# Substitutions in a nanobody directed at a phage gp6-like head-tail connector protein

The target is a phage gp6-like head-tail connector protein of bacterial origin, and the sequence used may represent one domain of it.

Target sequence: MDEKVYFRLSYETMTADTEDFINGCLERAGRADCNDPDAEIAWARSAIELWYHLAMAGRAPEDVADRDHLRLTGMLLRAPTAEQRSWQQ

The binder is a nanobody (VHH) of 121 residues.

Starting sequence: QVQLVESGGGLVQAGGSLRLSCAASGFTLDYAILRWYRQAPGKEREWVAAIFWYLSSAYYADSVKGRFTISRDNAKNTVYLQMNSLKPEDTAVYYCNVKGLTEDGEELEYWGQGTQVTVSA

Folding the sequences together gives this model.
Amino acid sequence: MDEKVYFRLSYETMTADTEDFINGCLERAGRADCNDPDAEIAWARSAIELWYHLAMAGRAPEDVADRDHLRLTGMLLRAPTAEQRSWQQ
Amino acid sequence: QVQLVESGGGLVQAGGSLRLSCAASGFTLDYAILRWYRQAPGKEREWVAAIFWYLSSAYYADSVKGRFTISRDNAKNTVYLQMNSLKPEDTAVYYCNVKGLTEDGEELEYWGQGTQVTVSA
Repeated sequence: MDEKVYFRLSYETMTADTEDFINGCLERAGRADCNDPDAEIAWARSAIELWYHLAMAGRAPEDVADRDHLRLTGMLLRAPTAEQRSWQQ
Repeated sequence: QVQLVESGGGLVQAGGSLRLSCAASGFTLDYAILRWYRQAPGKEREWVAAIFWYLSSAYYADSVKGRFTISRDNAKNTVYLQMNSLKPEDTAVYYCNVKGLTEDGEELEYWGQGTQVTVSA
């Protein structure tokens, strides 16, 4: 009775869905009425780290996963905070 | 000038231990992934262990799990590889590799020159 549940998720689909999640966090963090932009960035960062853990567990090629990790992290580093956006207005 | 300098290699008998060091200089390692790779004569280079500079998460190739431990000391800009229960098949040149982002978001990658580890039967 102890059957494992299996599903199919390509590396590419997992990465794209993670990126969509991150973009949602960045969009909310970018709103002038966002109450806690730093929390949204922290959630995006945690999602990247979980994604990388899963990529390594799934035996993704390390150079591919490392490059995508850097790309996703770069999205967070370049995102303006609500304070920075208010200066631009 | 960016440099990665490996040290700590040498000759050791099977079952022994060594600790490798990778000292980084010439840049800040805020958003970096460090990996140890190894290459035996006539073989392709293979990754061994990885650690993030800003997190405690570590990853290992199956062939070394339970025997090797990667760690870092951010104050010294140094990454370590503790190698226990060494086997002759661990004989290789061990390389430190860093992948990271500049402050401008450009991807960078650096390699050390390697340190020889020889494990005798």

The site is a largely helical surface between target R45 and R78, where charged side chains lie among aromatic and aliphatic ones. All statements about binding rest on evaluations of predicted structures, so structures and outcomes alike are computed rather than measured.

Numbering is sequential along each chain and follows no antibody scheme. Residues belong to the binder unless marked as the target's. Each candidate is made from, and compared with, the best design so far, called the template.

## CDR1, CDR2 and the base of CDR3

Given Y54->S, L55->M and E107->I, predicted binding drops. In CDR2, Y54 hydrogen-bonds to target E49 and H69, whereas serine only grazes target R45 and T73. M55 extends the leucine's contact with target E49 to target R45 and I48. In CDR3, I107 lies against target R67 and L70 but cannot keep the glutamate's salt bridge to the arginine. These polar losses may outweigh new links from R35 to target E62 and from S57 to target E49.

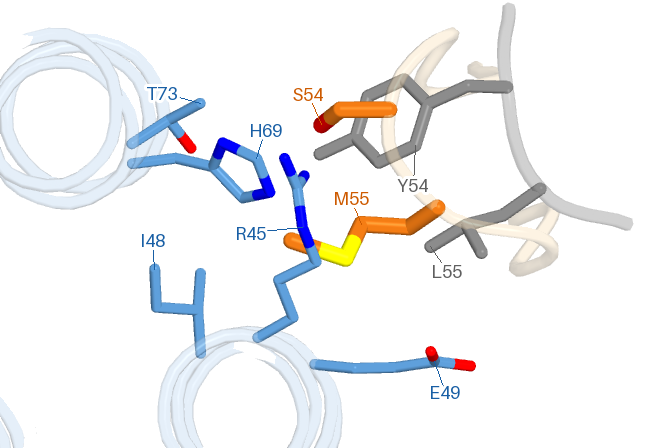
L55->M and Y54->S near target R45, I48, E49, H69 and T73, with old side chains gray, new ones orange and target residues blue. Here and below, any dashes link polar atoms that lie close in one sampled model; the description keeps to bonds found in a majority of the models.

According to the structural model, combining R35->K, L55->M and G105->R decreases binding. R35 of CDR1 hydrogen-bonds to target Y52, rests on target E62 and forms a salt bridge with target D66, while G105 of CDR3 has no steady contact. Lysine keeps the charge but may not reproduce arginine's branched bonding geometry. The candidate cannot be placed reliably, so the cause remains open.

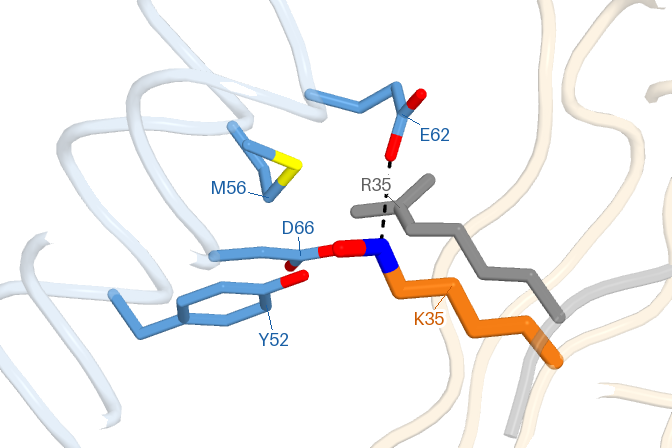
R35->K with target Y52, M56, E62 and D66.

Predicted binding after F52->H, L55->N and L101->F is tentatively reduced. In the template, F52 of CDR2 lies against target Y52 and H69, and L101 of CDR3 against target L70 and T73. A more polar CDR2 or a bulkier CDR3 could be responsible, but the new contacts are too uncertain to tell.

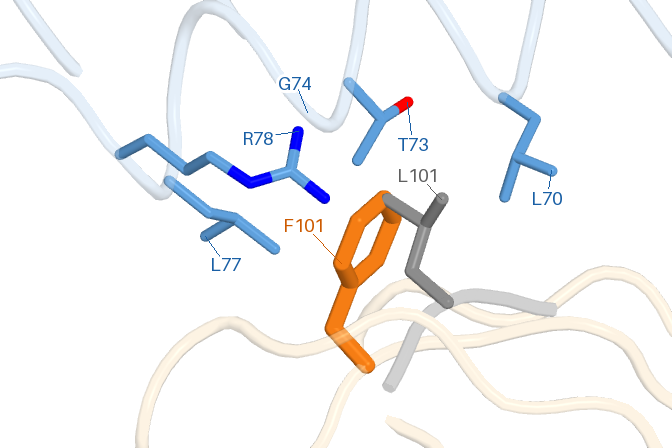
L101->F with target L70, T73, G74, L77 and R78.

Next to the template, the candidate with Y54->T, A58->T and G100->Y is predicted to bind far worse. No dependable pose emerges. A58 of CDR2 has no steady contact and G100 of CDR3 only brushes target L70, so removing the Y54 hydrogen bonds is a plausible cause, though it is not isolated.

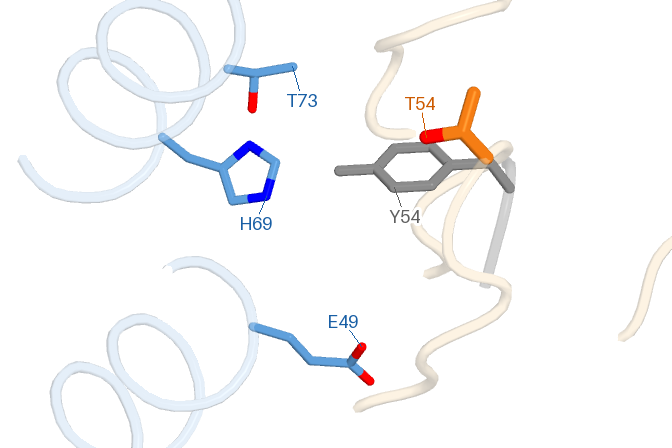
Y54->T with target E49, H69 and T73.

Computed binding after R35->D alone is far worse than that of the template. The candidate has no reliable placement. Aspartate would put a short, negative side chain where arginine meets target E62 and D66, probably replacing attraction with repulsion.

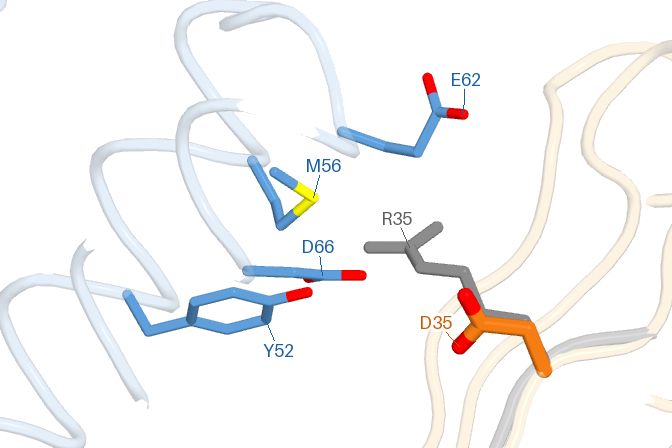
R35->D laid onto the template's pose, with target Y52, M56, E62 and D66.

With G100->N, the modelled binder appears to hold the target about as tightly. Asparagine, like glycine, only skims target L70, which suggests little direct role for this position. The starting design remains the template.

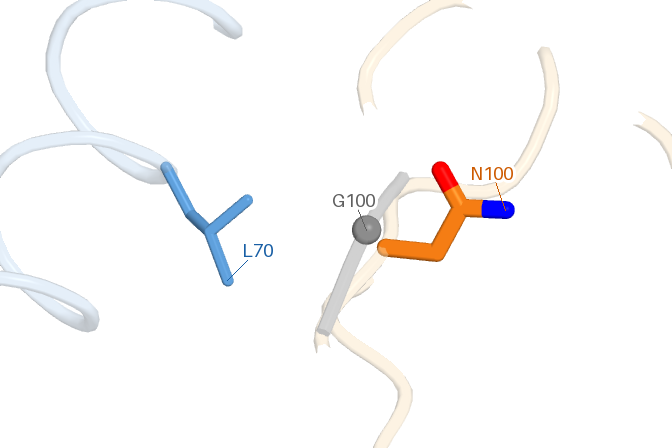
G100->N beside target L70.

Given Y31->N, F52->T and G100->Y, predicted binding rises. In CDR1, Y31 rests on target T73 and L77; asparagine keeps the former contact and hydrogen-bonds to target R45. T52 stays against target Y52, leaves target H69 and hydrogen-bonds to target E49, while Y100 hardly reaches target L70. Y54 gives up its bond to target E49 and settles against target R45, and E107 loses its salt bridge. Small polar side chains may suit this charged patch, although no substitution can be credited alone. This candidate becomes the template.

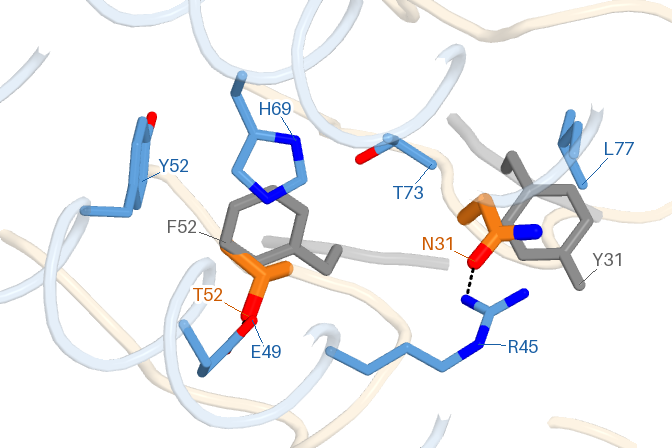
Y31->N and F52->T with target R45, E49, Y52, H69, T73 and L77.

## CDR3 and the margins of the site

In the structural model, L55->M, T102->D and E107->I together increase binding. M55 touches target E49 as leucine does, and D102 of CDR3 loses a marginal contact with target L77. I107 keeps target L70 and adds target R67. Nearby, K99 gains a salt bridge to target D63 and contact with target R67, although E109 approaches the like charge of target D63. Position 107 now has no salt bridge to forfeit, which may help explain the contrast with the first candidate. All three substitutions are carried forward.

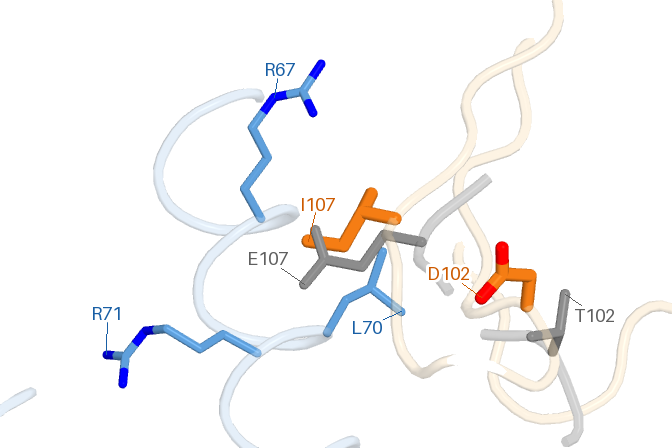
E107->I and T102->D with target R67, L70 and R71.

Predicted binding after S56->G is tentatively improved. Neither residue at this CDR2 position makes steady contact. However, S57 gains a hydrogen bond to target E49, T52 regains close contact with that glutamate, and K99 reaches target L70, while packing loosens between R35 and target D66 and between Y54 and target E49. Glycine may permit a backbone conformation that positions its neighbors better. G56 joins the template.

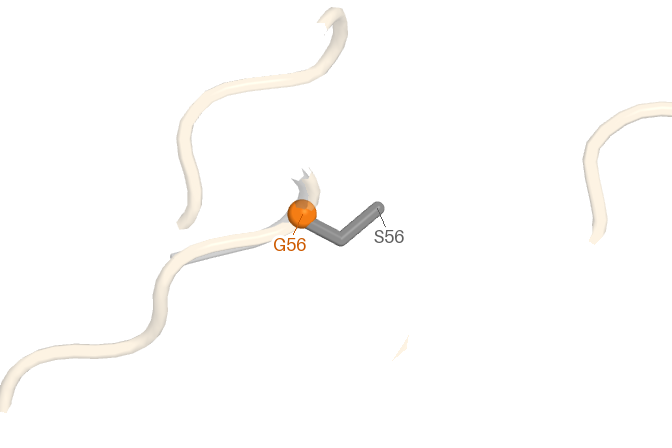
S56->G, with no target residue close enough to draw.

Compared with the template, the L34->F candidate is expected to bind about equally well. Neither side chain at this CDR1 position steadily engages the target, consistent with a residue facing into the nanobody. Leucine is retained.

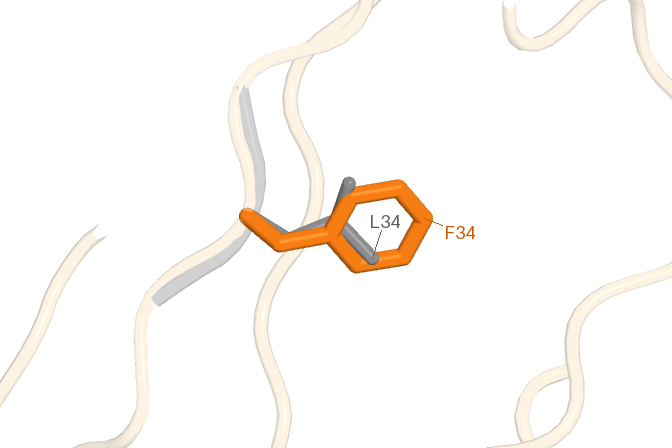
L34->F, with no target residue within drawing range.

Computed binding after L101->F alone is worse than that of the template. Leucine covers target L70 and T73, whereas phenylalanine lies against target G74 and R78, and K99 loses contact with target R67. The rigid ring appears to fit the leucine's place poorly.

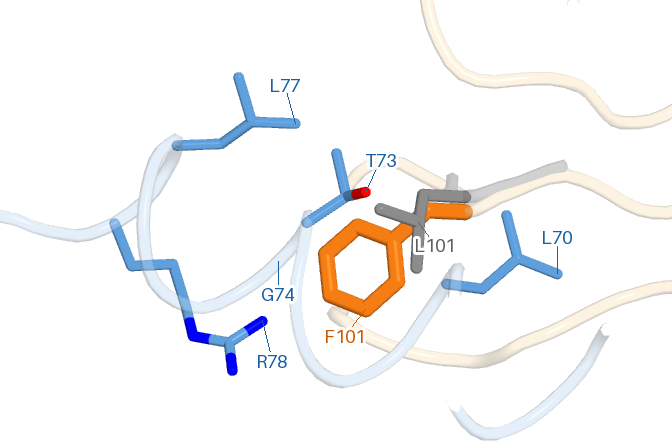
L101->F among target L70, T73, G74, L77 and R78.

With I33->Y, K99->Y and I107->W, the modelled binder appears to bind far less tightly. In the template, I33 of CDR1 meets target D66 and H69, K99 pairs with target D63 and D66, and I107 covers target R67 and L70. Aromatic replacements remove a complementary charge and may crowd the helix, but there is no trustworthy pose to confirm this.

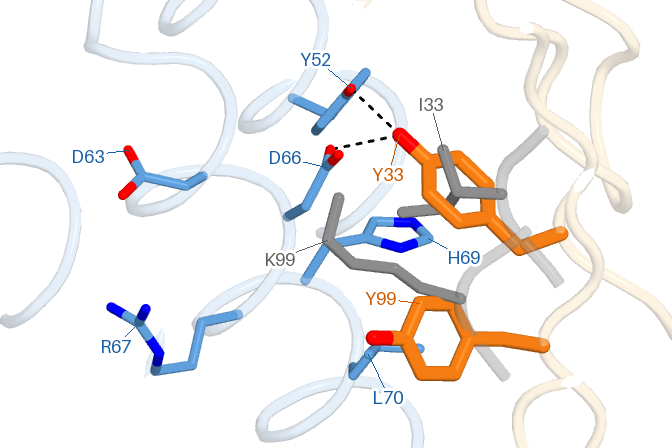
K99->Y and I33->Y with target Y52, D63, D66, R67, H69 and L70.

Given E103->D, predicted binding stays about level. This CDR3 residue keeps its charge and has no steady target contact at either length. The template is unchanged.

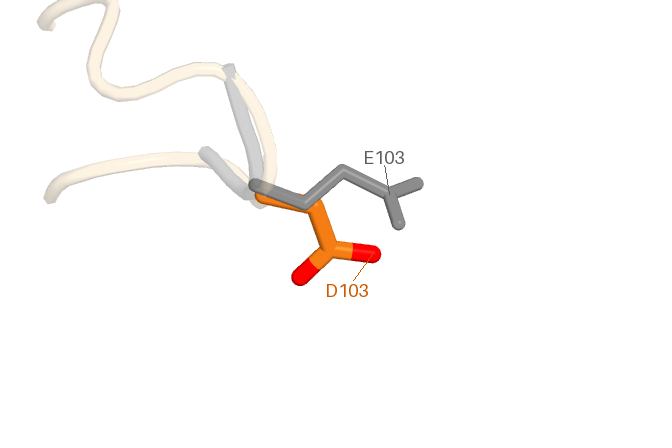
E103->D, with no target residue near enough to show.

## CDR2 position 59 and the CDR3 loop

According to the model, R35->L, Y59->N and I107->P jointly decrease binding. L35 still touches target E62 but loses the bonds to target Y52 and D66. Y59 spans target Y52, H53 and M56; asparagine hydrogen-bonds to the histidine and keeps the methionine, but leaves the tyrosine. P107 only grazes target L70, and K99 loses its salt bridge to target D63. The losses are too dispersed to assign to one substitution.

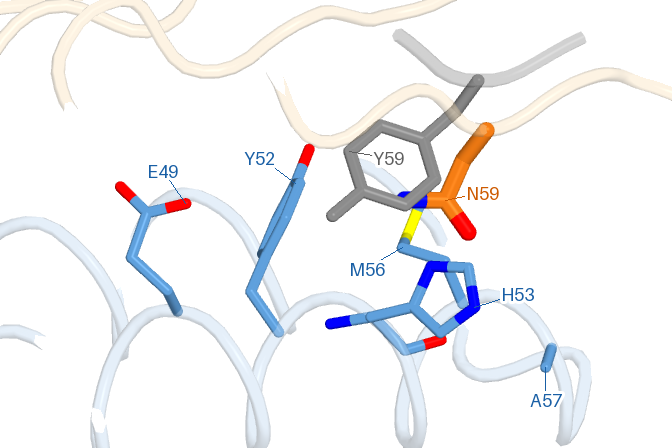
Y59->N with target E49, Y52, H53, M56 and A57.

Binding after G105->P is, as a tentative prediction, greatly reduced. Glycine only brushes target R78 and proline has no steady contact, so local contacts do not explain the result. Farther away, N31 leaves target R45 for target L70 and L77, and T52 loses target E49. Proline's restricted backbone may reshape CDR3 and thereby disturb the other loops.

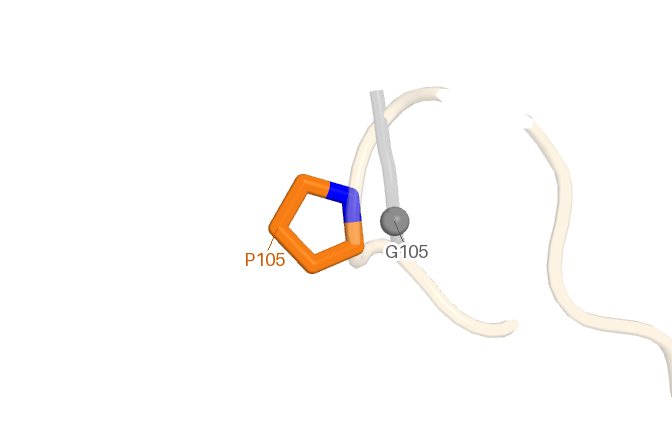
G105->P with the template laid onto the new pose and no target residue close enough to draw.

Next to the template, the candidate with Y59->S, Y100->V and G105->D is predicted to bind worse. Serine keeps none of the Y59 contacts, V100 remains marginal at target L70, and D105 skims target R67 and R71. The pose shifts: N31 and I33 gain target L70, but N31 loses its bond to target R45, and framework Y37 and W47 lose interactions with target E62. Removing the Y59 ring or the flexible G105 could each contribute.

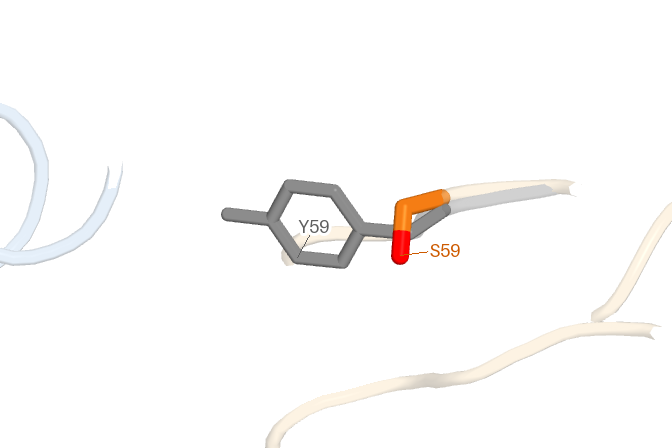
Y59->S with the template laid onto the new pose and no target residue in drawing range.

Computed binding after Y59->R, Y100->F and L101->V is far worse than that of the template. The new arginine meets target H53, M56 and A57 but not target Y52. F100 stays peripheral, and V101 keeps target L70 and T73 while adding target G74. These modest local changes hardly explain so large a fall; separation of N31 from target R45, and of K99 from target D63 and R67, may matter more.

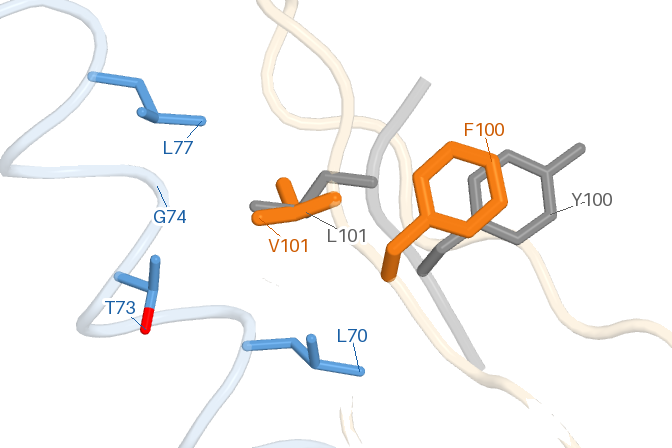
L101->V and Y100->F with target L70, T73, G74 and L77.

With R35->Y, S57->P and Y59->W, the modelled binder appears to hold the target much less tightly. The substitutions remove the charge facing target D66 and the hydroxyl bonded to target E49, and enlarge the ring beside target H53. Any of these could contribute, and the pose is too uncertain to distinguish them.

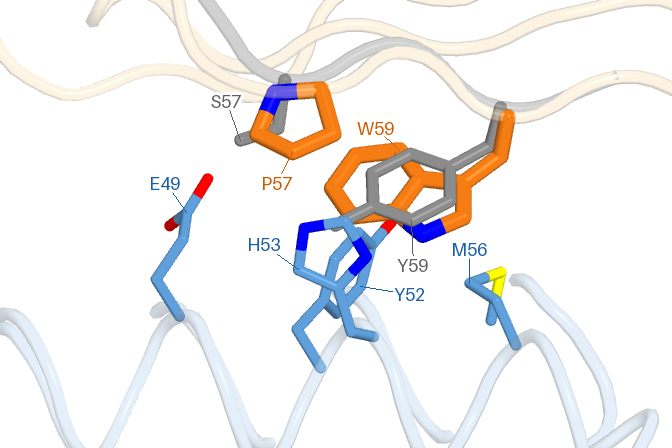
Y59->W and S57->P laid onto the template's pose, with target E49, Y52, H53 and M56.

Given N31->L, Y59->F and G105->Q, predicted binding drops. L31 exchanges target R45 and T73 for target L77, F59 preserves the tyrosine's contacts, and Q105 hydrogen-bonds to target R78. K99 also loses target L70, and L101 loses target T73. The missing N31 hydrogen bond and looser CDR3 packing seem likelier causes than the change of ring.

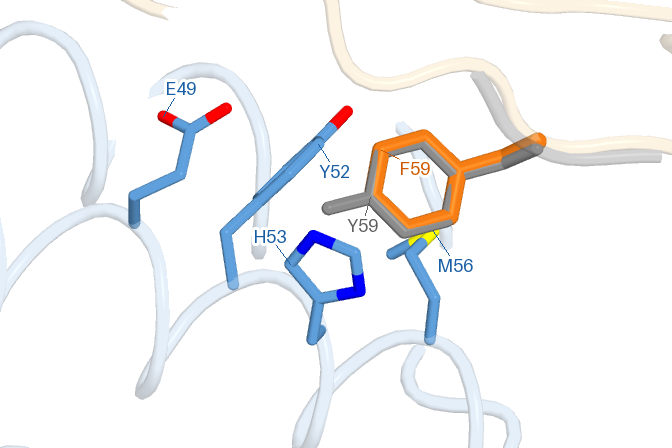
Y59->F with target E49, Y52, H53 and M56.

## The whole interface

The best design carries Y31->N, F52->T, L55->M, S56->G, G100->Y, T102->D and E107->I. Its predicted binding is far better than that of the starting design, and its interface is modelled with confidence.

Final sequence: QVQLVESGGGLVQAGGSLRLSCAASGFTLDNAILRWYRQAPGKEREWVAAITWYMGSAYYADSVKGRFTISRDNAKNTVYLQMNSLKPEDTAVYYCNVKYLDEDGEILEYWGQGTQVTVSA

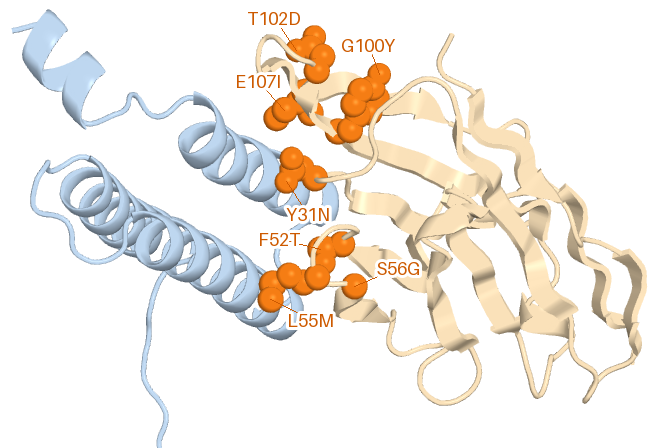
The final complex, with the target pale blue, the binder pale orange and side chains that differ from the start as orange spheres.

The predictions favor positive charge opposite target E62, D63 and D66, supplied by R35 and K99, with framework Y37 and W47 also meeting target E62. Toward target R45 and E49, they favor small hydrogen-bonding side chains at 31, 52 and 57, alongside packing by Y54 and M55. Tyrosine at 59 covers target Y52, H53 and M56, while aliphatic residues at 33, 101 and 107 line the helix from target D66 to T73. Most of these preferences are inferred from grouped substitutions.

Single substitutions give the clearest guidance: the predictions favor glycine at 56 and disfavor aspartate at 35, phenylalanine at 101 and proline at 105. Positions 34, 100 and 103 tolerate the changes tested alone. With less certainty, the predictions also argue against shrinking Y54, replacing Y59, or putting aromatic rings at 33, 99 and 107 together.